Researcher: The target is the large ribosomal RNA subunit accumulation protein YceD from Thioalkalivibrio.

Target sequence: MFDRLPDWVDPARLAAQALEIKGFLPLAEMPRLSAALTDAEGEATARFRFGGVSGQPARLLGQVQARLHVQCQRCLAPMELPVEHEFEVRLVFSEAELAAVPDREDALEVEERGLSLHGLLEDELLLSLPVVALHAPGSACSAPSLREFSPEEAAGGGDDPSNPFAVLKDLKGKCED

Starting minibinder: GPRHFYRFYEGPDARPYRVRLRDPNGEELYYRVVPDPELVDDAKEEVKQKFPLRRALRGLRVPDVSKYEVTAEEL

A model of the two together, with the target as the first chain:
């Protein structure tokens, strides 16, 4: 049985003590994720294990689980997407350290306030969404009739609020000018 | 009801594959595990899309992976 996931934590202290934080969070309390879902009923669970080897940067090993409801891109009906996902990141404490992380390594910048576990969980669940969500192969997935939908209404644009990746495009499209 | 293809991964007929995005030195940058060889082609495209998105979300450097190698290996 999991308790509610705490939000802001001190990851350096947790890593020094090799502690695990585990908890649940209702999907409705993750607004960026909920905007990509057909409904926000249910909850996610997470386990975040902090630690490191002496003389090396602190690390976080995460495990997240959820059942998400997204729109099938073939039949346009809701579908359940179970997520079970593991990840590992190094913890860095400045923008300069973050900029120096090599391409083969994953990292999280710890803010002055600490690390938001709610934000981290939401980010990982957003990343777990498939680029194109479809019912399982061989399922009885019926496609809507093209006579009933105009291509403009059915076309997924980058700005469509139902697009699960719309929130992530701002990170890639940030103008340096 | 909705069906989820991940629910079938642990069956006796599962043939899982590790699909890897590799840098020019051959080192693994990112991977996905899929339960069935028919999903491998989709996973090859997915790793090339998800790795840059993950890095962008983290505020990390986003390399151009368009020419990086993608391999798949049965587990």
């Amino acid at each position: 049985m999991f308790d509610r996931l705490p939000d802001w934590v001190d990851p350096a202290r947790l890593a020094a003590q090799a502690l695990e934080i585990k908890g649940f969070l209702p999907l409705a309390e993750m607004p960026r994720l909920s905007a990509a879902l057909t409904d926000a009923e249910g909850e996610a669970t997470a386990r975040f294990r902090f630690g490191g080897v002496s003389g090396q940067p602190a690390r976080l090993l995460g495990q997240v689980q959820a059942r998400l409801h997204v729109q099938c891109q073939r039949c346009l009906a809701p579908m359940e997407l179970p997520v079970e996902h593991e990840f590992e990141v190094r913890l860095v404490f400045s923008e300069a350290e973050l900029a120096a992380v090599p391409d083969r390594e994953d990292a999280l910048e710890v803010e002055e306030r600490g690390l938001s576990l709610h934000g981290l969980l939401e980010d990982e669940l957003l990343l777990s969404l498939p680029v194109v969500a479809l019912h399982a192969p061989g399922s009885a997935c019926s496609a809507p009739s093209l006579r009933e939908f105009s291509p403009e209404e059915a076309a997924g644009g980058g700005d469509d609020p139902s697009n699960p990746f719309a929130v992530l495009k701002d990170l890639k499209g940030k103008c340096e000018d | 009801g909705p069906r989820h293809f991940y629910r079938f991964y642990e069956g006796p007929d599962a043939r899982p594959y590790r699909v890897r995005l590799r840098d020019p030195n051959g080192e693994e940058l990112y991977y996905r595990v899929v339960p069935d060889p028919e999903l491998v082609d989709d996973a090859k495209e997915e790793v090339k899309q998800k790795f840059p998105l993950r890095r962008a979300l983290r505020g990390l450097r986003v390399p151009d992976v368009s020419k990086y190698e993608v391999t798949a290996e049965e587990l």

All structures and binding outcomes here are computed, not measured.

The first mutant is G59Y+P63L. How does it fare?

Modeller: Both positions lie in a binder loop, where Gly59 grazes target Leu98 and Pro63 rests against target Asp103. The mutant ranks far lower, so the starting design remains the reference. It cannot be placed reliably on the target. The loop may need glycine's flexibility or proline's rigidity, but the two effects cannot be separated.

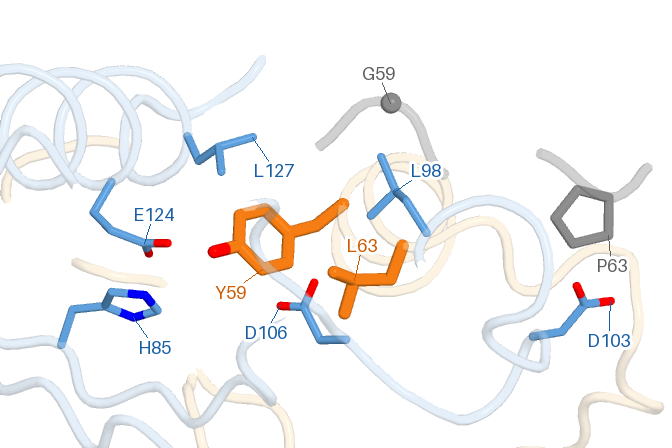
G59Y+P63L laid onto the earlier pose, with old side chains gray, new ones orange and target residues, including Leu98 and Asp103, blue. Each close-up shows one of several predicted models, with close polar atoms joined by dashes; the text goes by what most predictions agree on, which may be fewer bonds.

Researcher: What about F8L+L53Y?

Modeller: Phe8, in the binder's first helix, has no steady contact, while Leu53, in its second, leans on target Phe165. The pair is favored by the calculation and becomes the reference. The pose shifts, Tyr53 meets target Leu127, and binder Arg3 and Arg7 form salt bridges with target Glu86 and Glu84, respectively. Leu8 finds no partner, so the larger ring on a hydrophobic surface is a plausible cause, though not an isolated one.

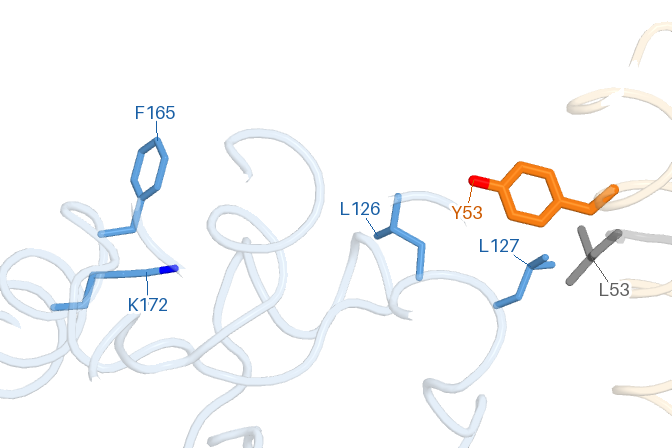
L53Y beside target Leu126, Leu127 and Phe165.

Researcher: And L8K+R32F on that background?

Modeller: Binder Leu8 is free of steady contacts, and Arg32, on the second strand, only brushes target Ser128 and Pro130. This is a predicted loss, and neither replacement is kept. Lys8 reaches target Glu84, but binder Arg7 loses its salt bridge there, and Phe32 holds no contact. Removing arginine's positive charge may matter against this acidic target.

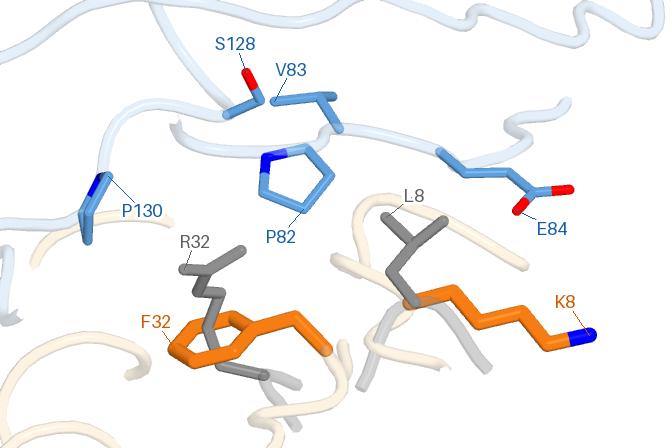
L8K+R32F with target Glu84, Ser128 and Pro130.

Researcher: What does G1S+D42R do?

Modeller: The binder's terminal Gly1 has no partner, and Asp42, in the second helix, touches target Val132. The ranking is essentially unchanged, so the reference stands. Ser1 stays free and Arg42 lies against target Leu134. Neither side chain at 42 forms a salt bridge with the target, which may be why reversing the charge is tolerated.

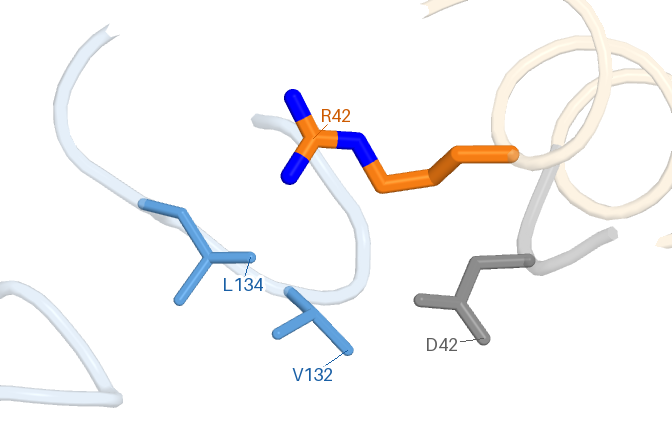
D42R near target Val132 and Leu134.

Researcher: How about Y53F+R58L?

Modeller: Binder Tyr53 sits on target Leu127. Further along the same helix, Arg58 lies against target Asp106 and Leu108 and forms salt bridges with Asp106 and Glu124. The mutant is predicted to bind far more weakly and is dropped. Both new residues keep that packing, but Leu58 cannot pair with acids. Lost charge pairing is the likeliest explanation, although the missing tyrosine hydroxyl could contribute.

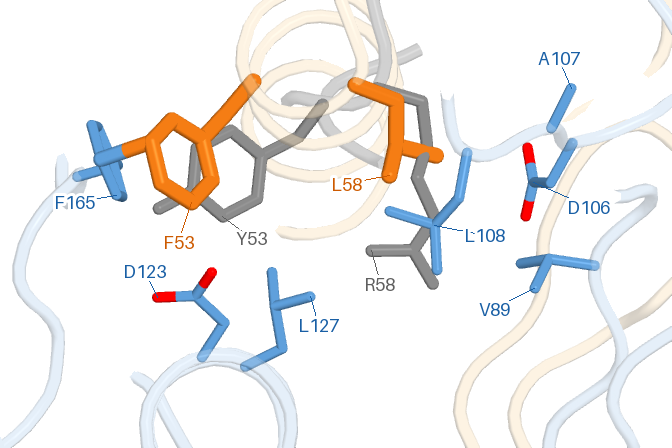
Y53F+R58L among target Asp106, Leu108 and Leu127.

Researcher: What happens with L39V+R58T?

Modeller: Leu39, early in the binder's second helix, contacts target Leu134, and binder Arg58 bridges to target Asp106 and Glu124. The calculation strongly disfavors the pair, leaving the reference in place. No dependable pose emerges. Threonine is short and uncharged, so the result fits a need for arginine's reach and charge. Both new residues are also beta-branched, which tends to destabilize helices.

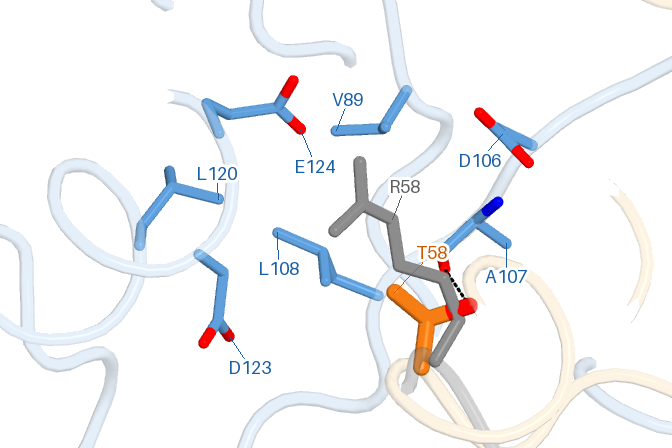
R58T with target Asp106, Leu108 and Glu124.

Researcher: And L29M+V40L?

Modeller: Leu29, on the binder's second strand, nestles against target Asp103 and Arg104, whereas Val40, in its second helix, has no lasting contact. These replacements are predicted to be harmless, but are not carried forward. Met29 keeps both partners and Leu40 gains none. A flexible hydrophobic side chain of similar size apparently does leucine's job.

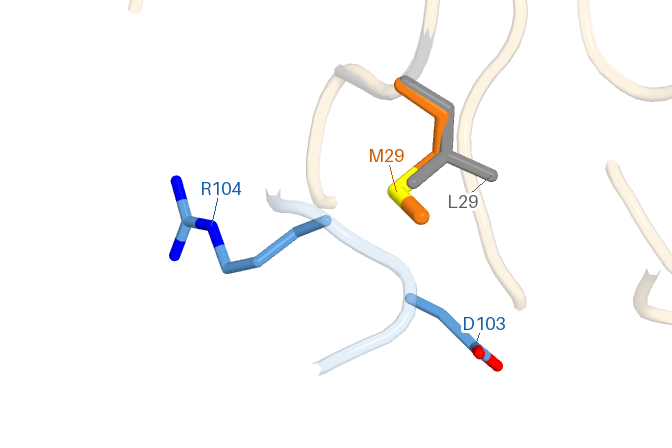
L29M by target Asp103 and Arg104, with the old binder laid onto the new pose.

Researcher: Where does Y9L+G59K land?

Modeller: Tyr9, in the binder's first helix, rests on target Ala136 and Pro137, and binder Gly59 skims target Leu98. The mutant ranks about level, and the reference is retained. In a shifted pose, Leu9 loses those contacts and Lys59 only brushes target Leu98 and Glu111. This suggests that the Tyr9 contact is dispensable and that position 59 need not be glycine.

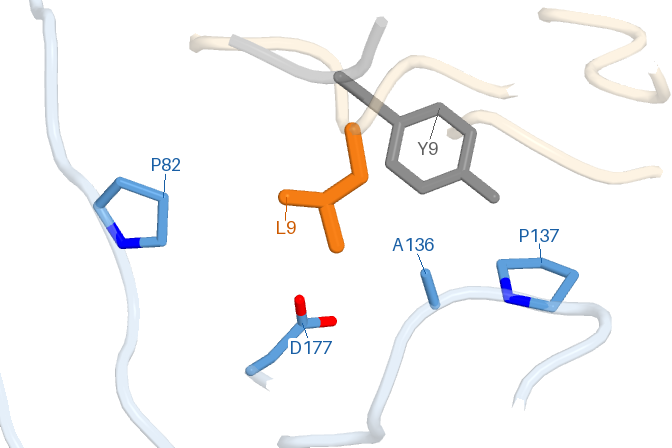
Y9L near target Ala136 and Pro137.

Researcher: What about R3P+L29T?

Modeller: Arg3, in the binder's opening loop, forms a salt bridge with target Glu86, while binder Leu29 touches target Asp103 and Arg104. The result is a large predicted loss, so both are discarded. Pro3 has no partner and Thr29 retains only Arg104. The pose shifts, and binder Arg54 and Arg58 stop packing against target Asp106. Either the lost charge or the smaller, more polar residue at 29 could be responsible.

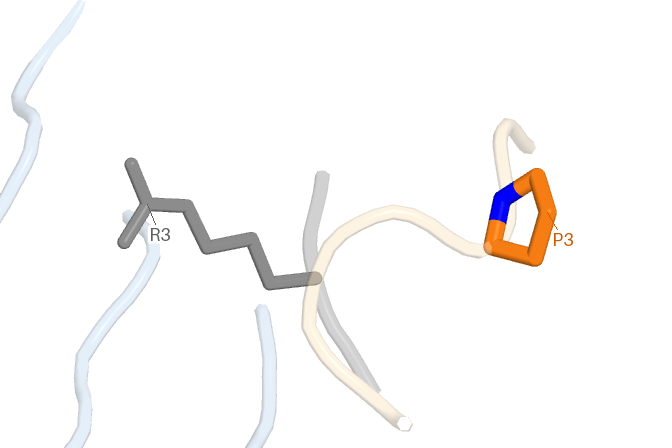
R3P with the old binder laid onto the new pose and no target residue close enough to draw.

Researcher: How does P2K+R32Y compare?

Modeller: Both binder residues make only glancing contact, Pro2 with target Glu86 and Arg32 with target Ser128 and Pro130. The mutant ranks lower and is set aside. Lys2 and Tyr32 also touch only lightly, while binder Leu57 loses its packing against target Leu127. Both mutants with an aromatic residue at 32 fall behind, but each carries another replacement, and the local contacts offer no clear reason.

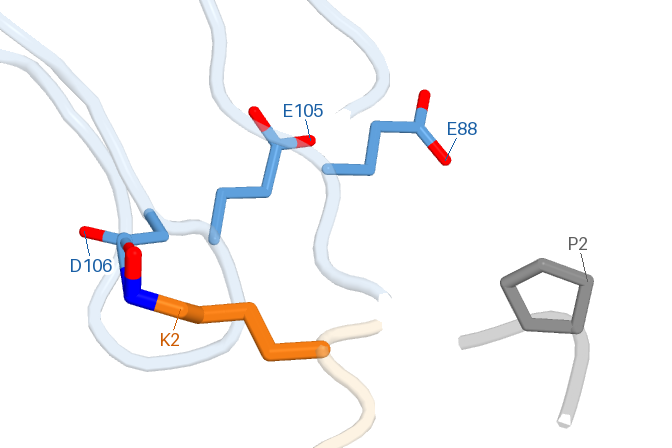
P2K near target Glu88, Glu105 and Asp106, with the old binder laid onto the new pose.

Researcher: And E28S+L29F?

Modeller: Binder Glu28, in a loop, grazes target Arg104, and its neighbor Leu29 contacts target Asp103 and Arg104. This pair is predicted to be very harmful and is not kept. Ser28 has no partner, Phe29 touches only Arg104, and the shifted pose separates binder Tyr53 from target Leu127. Phenylalanine, like threonine, loses the Asp103 contact that methionine preserves, so shape may matter at 29 more than hydrophobicity alone.

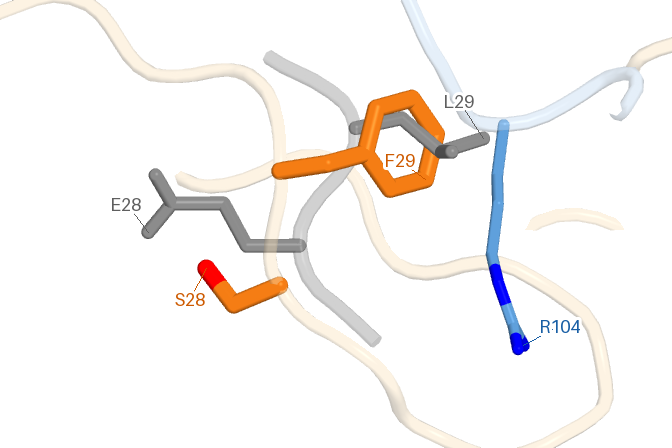
E28S+L29F beside target Arg104, with the old binder laid onto the new pose.

Researcher: What comes of F5Y+L8F?

Modeller: In the binder's first helix, Phe5 lies against target Glu84 and Leu8 has no steady contact. The calculation shows no real preference, so the reference stays. Tyr5 merely brushes target Glu84 and His85, and Phe8 remains free. Restoring Phe8 at no apparent cost hints that L53Y drives the earlier gain. Binder Arg3 also loses its bridge to target Glu86, suggesting that this pairing is not essential.

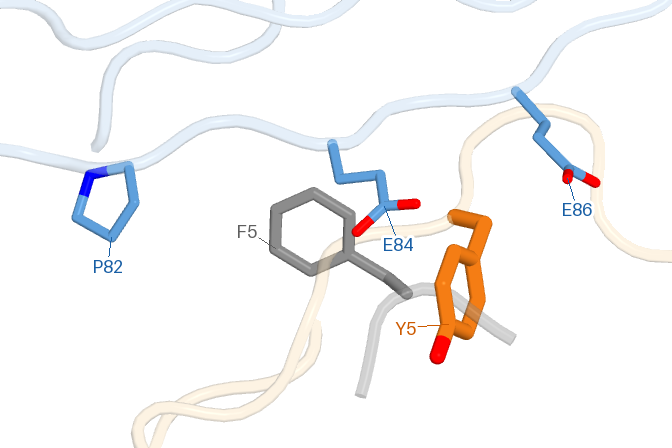
F5Y with target Pro82, Glu84 and Glu86.

Researcher: What about F51L+L60E?

Modeller: Phe51, in the binder's second helix, scarcely reaches target Asp103. Leu60, in the following loop, sits against target Leu98, Val101 and Ala107. Predicted binding is much weaker, and the mutant is rejected. Its pose is too uncertain to assign contacts. Glutamate probably suffers from bringing negative charge to a hydrophobic patch beside target Asp103, Glu105 and Asp106, though F51L may share the blame.

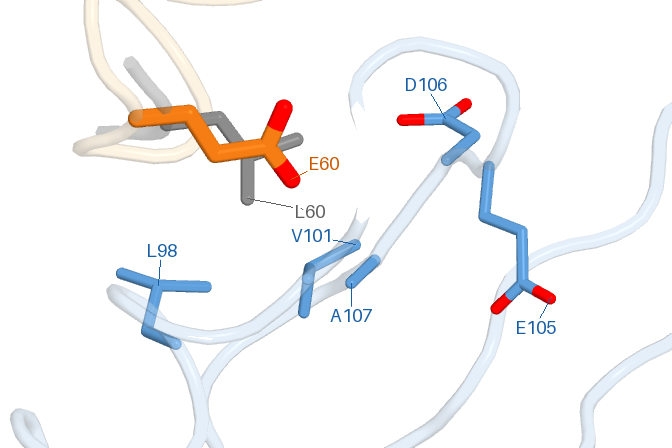
L60E laid onto the earlier pose, near target Leu98, Val101, Glu105 and Asp106.

Researcher: How does E38D+A56Y fare?

Modeller: Both are in the binder's second helix, where Glu38 forms a salt bridge with target Arg74 and Ala56 has no steady contact. The mutant ranks higher and becomes the reference. Asp38 loses the bridge, but Tyr56 reaches target Val167 and Leu171. As the pose shifts, binder Gln49, Lys50 and Tyr53 gain packing against target Val131, Phe165 and Leu126, respectively. Broader hydrophobic coverage plausibly outweighs the lost polar contacts, although neither replacement appears alone.

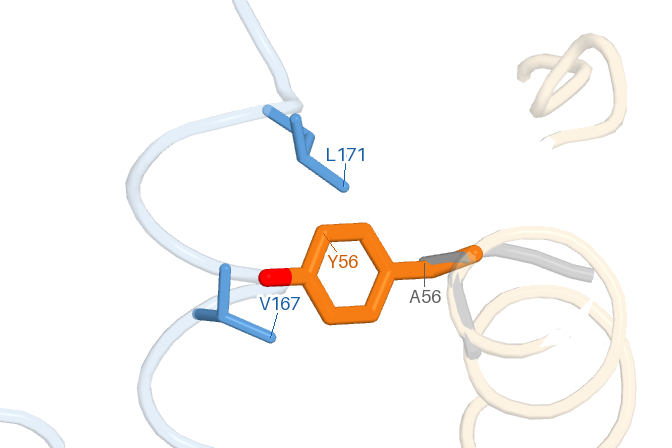
A56Y by target Val167 and Leu171, with the old binder laid onto the new pose.

Researcher: And F5I+L60R?

Modeller: In this reference, binder Phe5 has no stable partner and Leu60 rests only on target Leu98. The pair gives a predicted gain and is carried forward. Ile5 meets target Ala136. Arg60 lies along target Leu98 and Ala107 and hydrogen-bonds to the target backbone at Val101 and Glu105, while binder Arg61 loses its bridge to target Asp103. Arginine seems to combine leucine-like packing with hydrogen-bond donors that glutamate lacks, though Ile5 may also help.

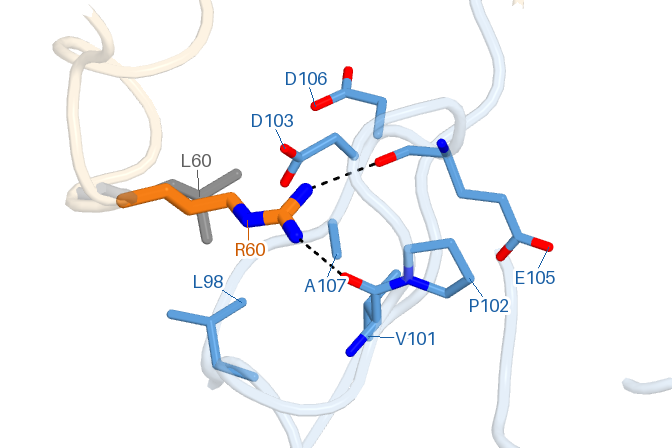
L60R among target Leu98, Val101, Glu105 and Ala107.

Researcher: Which design is best overall?

Modeller: The one carrying F5I+F8L+E38D+L53Y+A56Y+L60R. It ranks far higher than the start, and its interface is predicted with confidence.

Its sequence: GPRHIYRLYEGPDARPYRVRLRDPNGEELYYRVVPDPDLVDDAKEEVKQKFPYRRYLRGRRVPDVSKYEVTAEEL

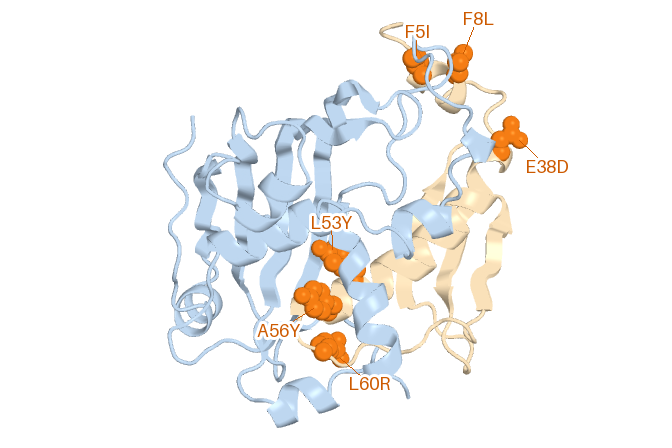
The final complex, with the target pale blue, the binder pale orange and side chains that differ from the start as orange spheres.

Researcher: What does this target want from a binder?

Modeller: The predictions favor a helix and adjoining loop that serve both a hydrophobic surface and an acidic one. On the hydrophobic side, they favor large aromatic residues. Binder Tyr53 covers target Leu126, Leu127, Pro164, Phe165, Val167 and Leu168, and binder Tyr56 extends the coverage to target Leu171. Nearby, binder Lys50 hydrogen-bonds to the target backbone at Leu127 and Leu129.

On the acidic side, they favor long, positive side chains. Binder Arg54 pairs with target Asp106, binder Arg55 with target Asp103, and binder Arg58 with target Asp106 and Glu124. Arginine at binder position 60 adds packing and backbone hydrogen bonds, while leucine or methionine at 29 fits against target Asp103 and Arg104. The binder's first helix appears more forgiving.

The calculation disfavors mutants that remove Arg58, put glutamate at 60, place threonine or phenylalanine at 29, make 32 aromatic, or combine G59Y+P63L. Because every replacement comes paired with another, each single-position preference remains an inference.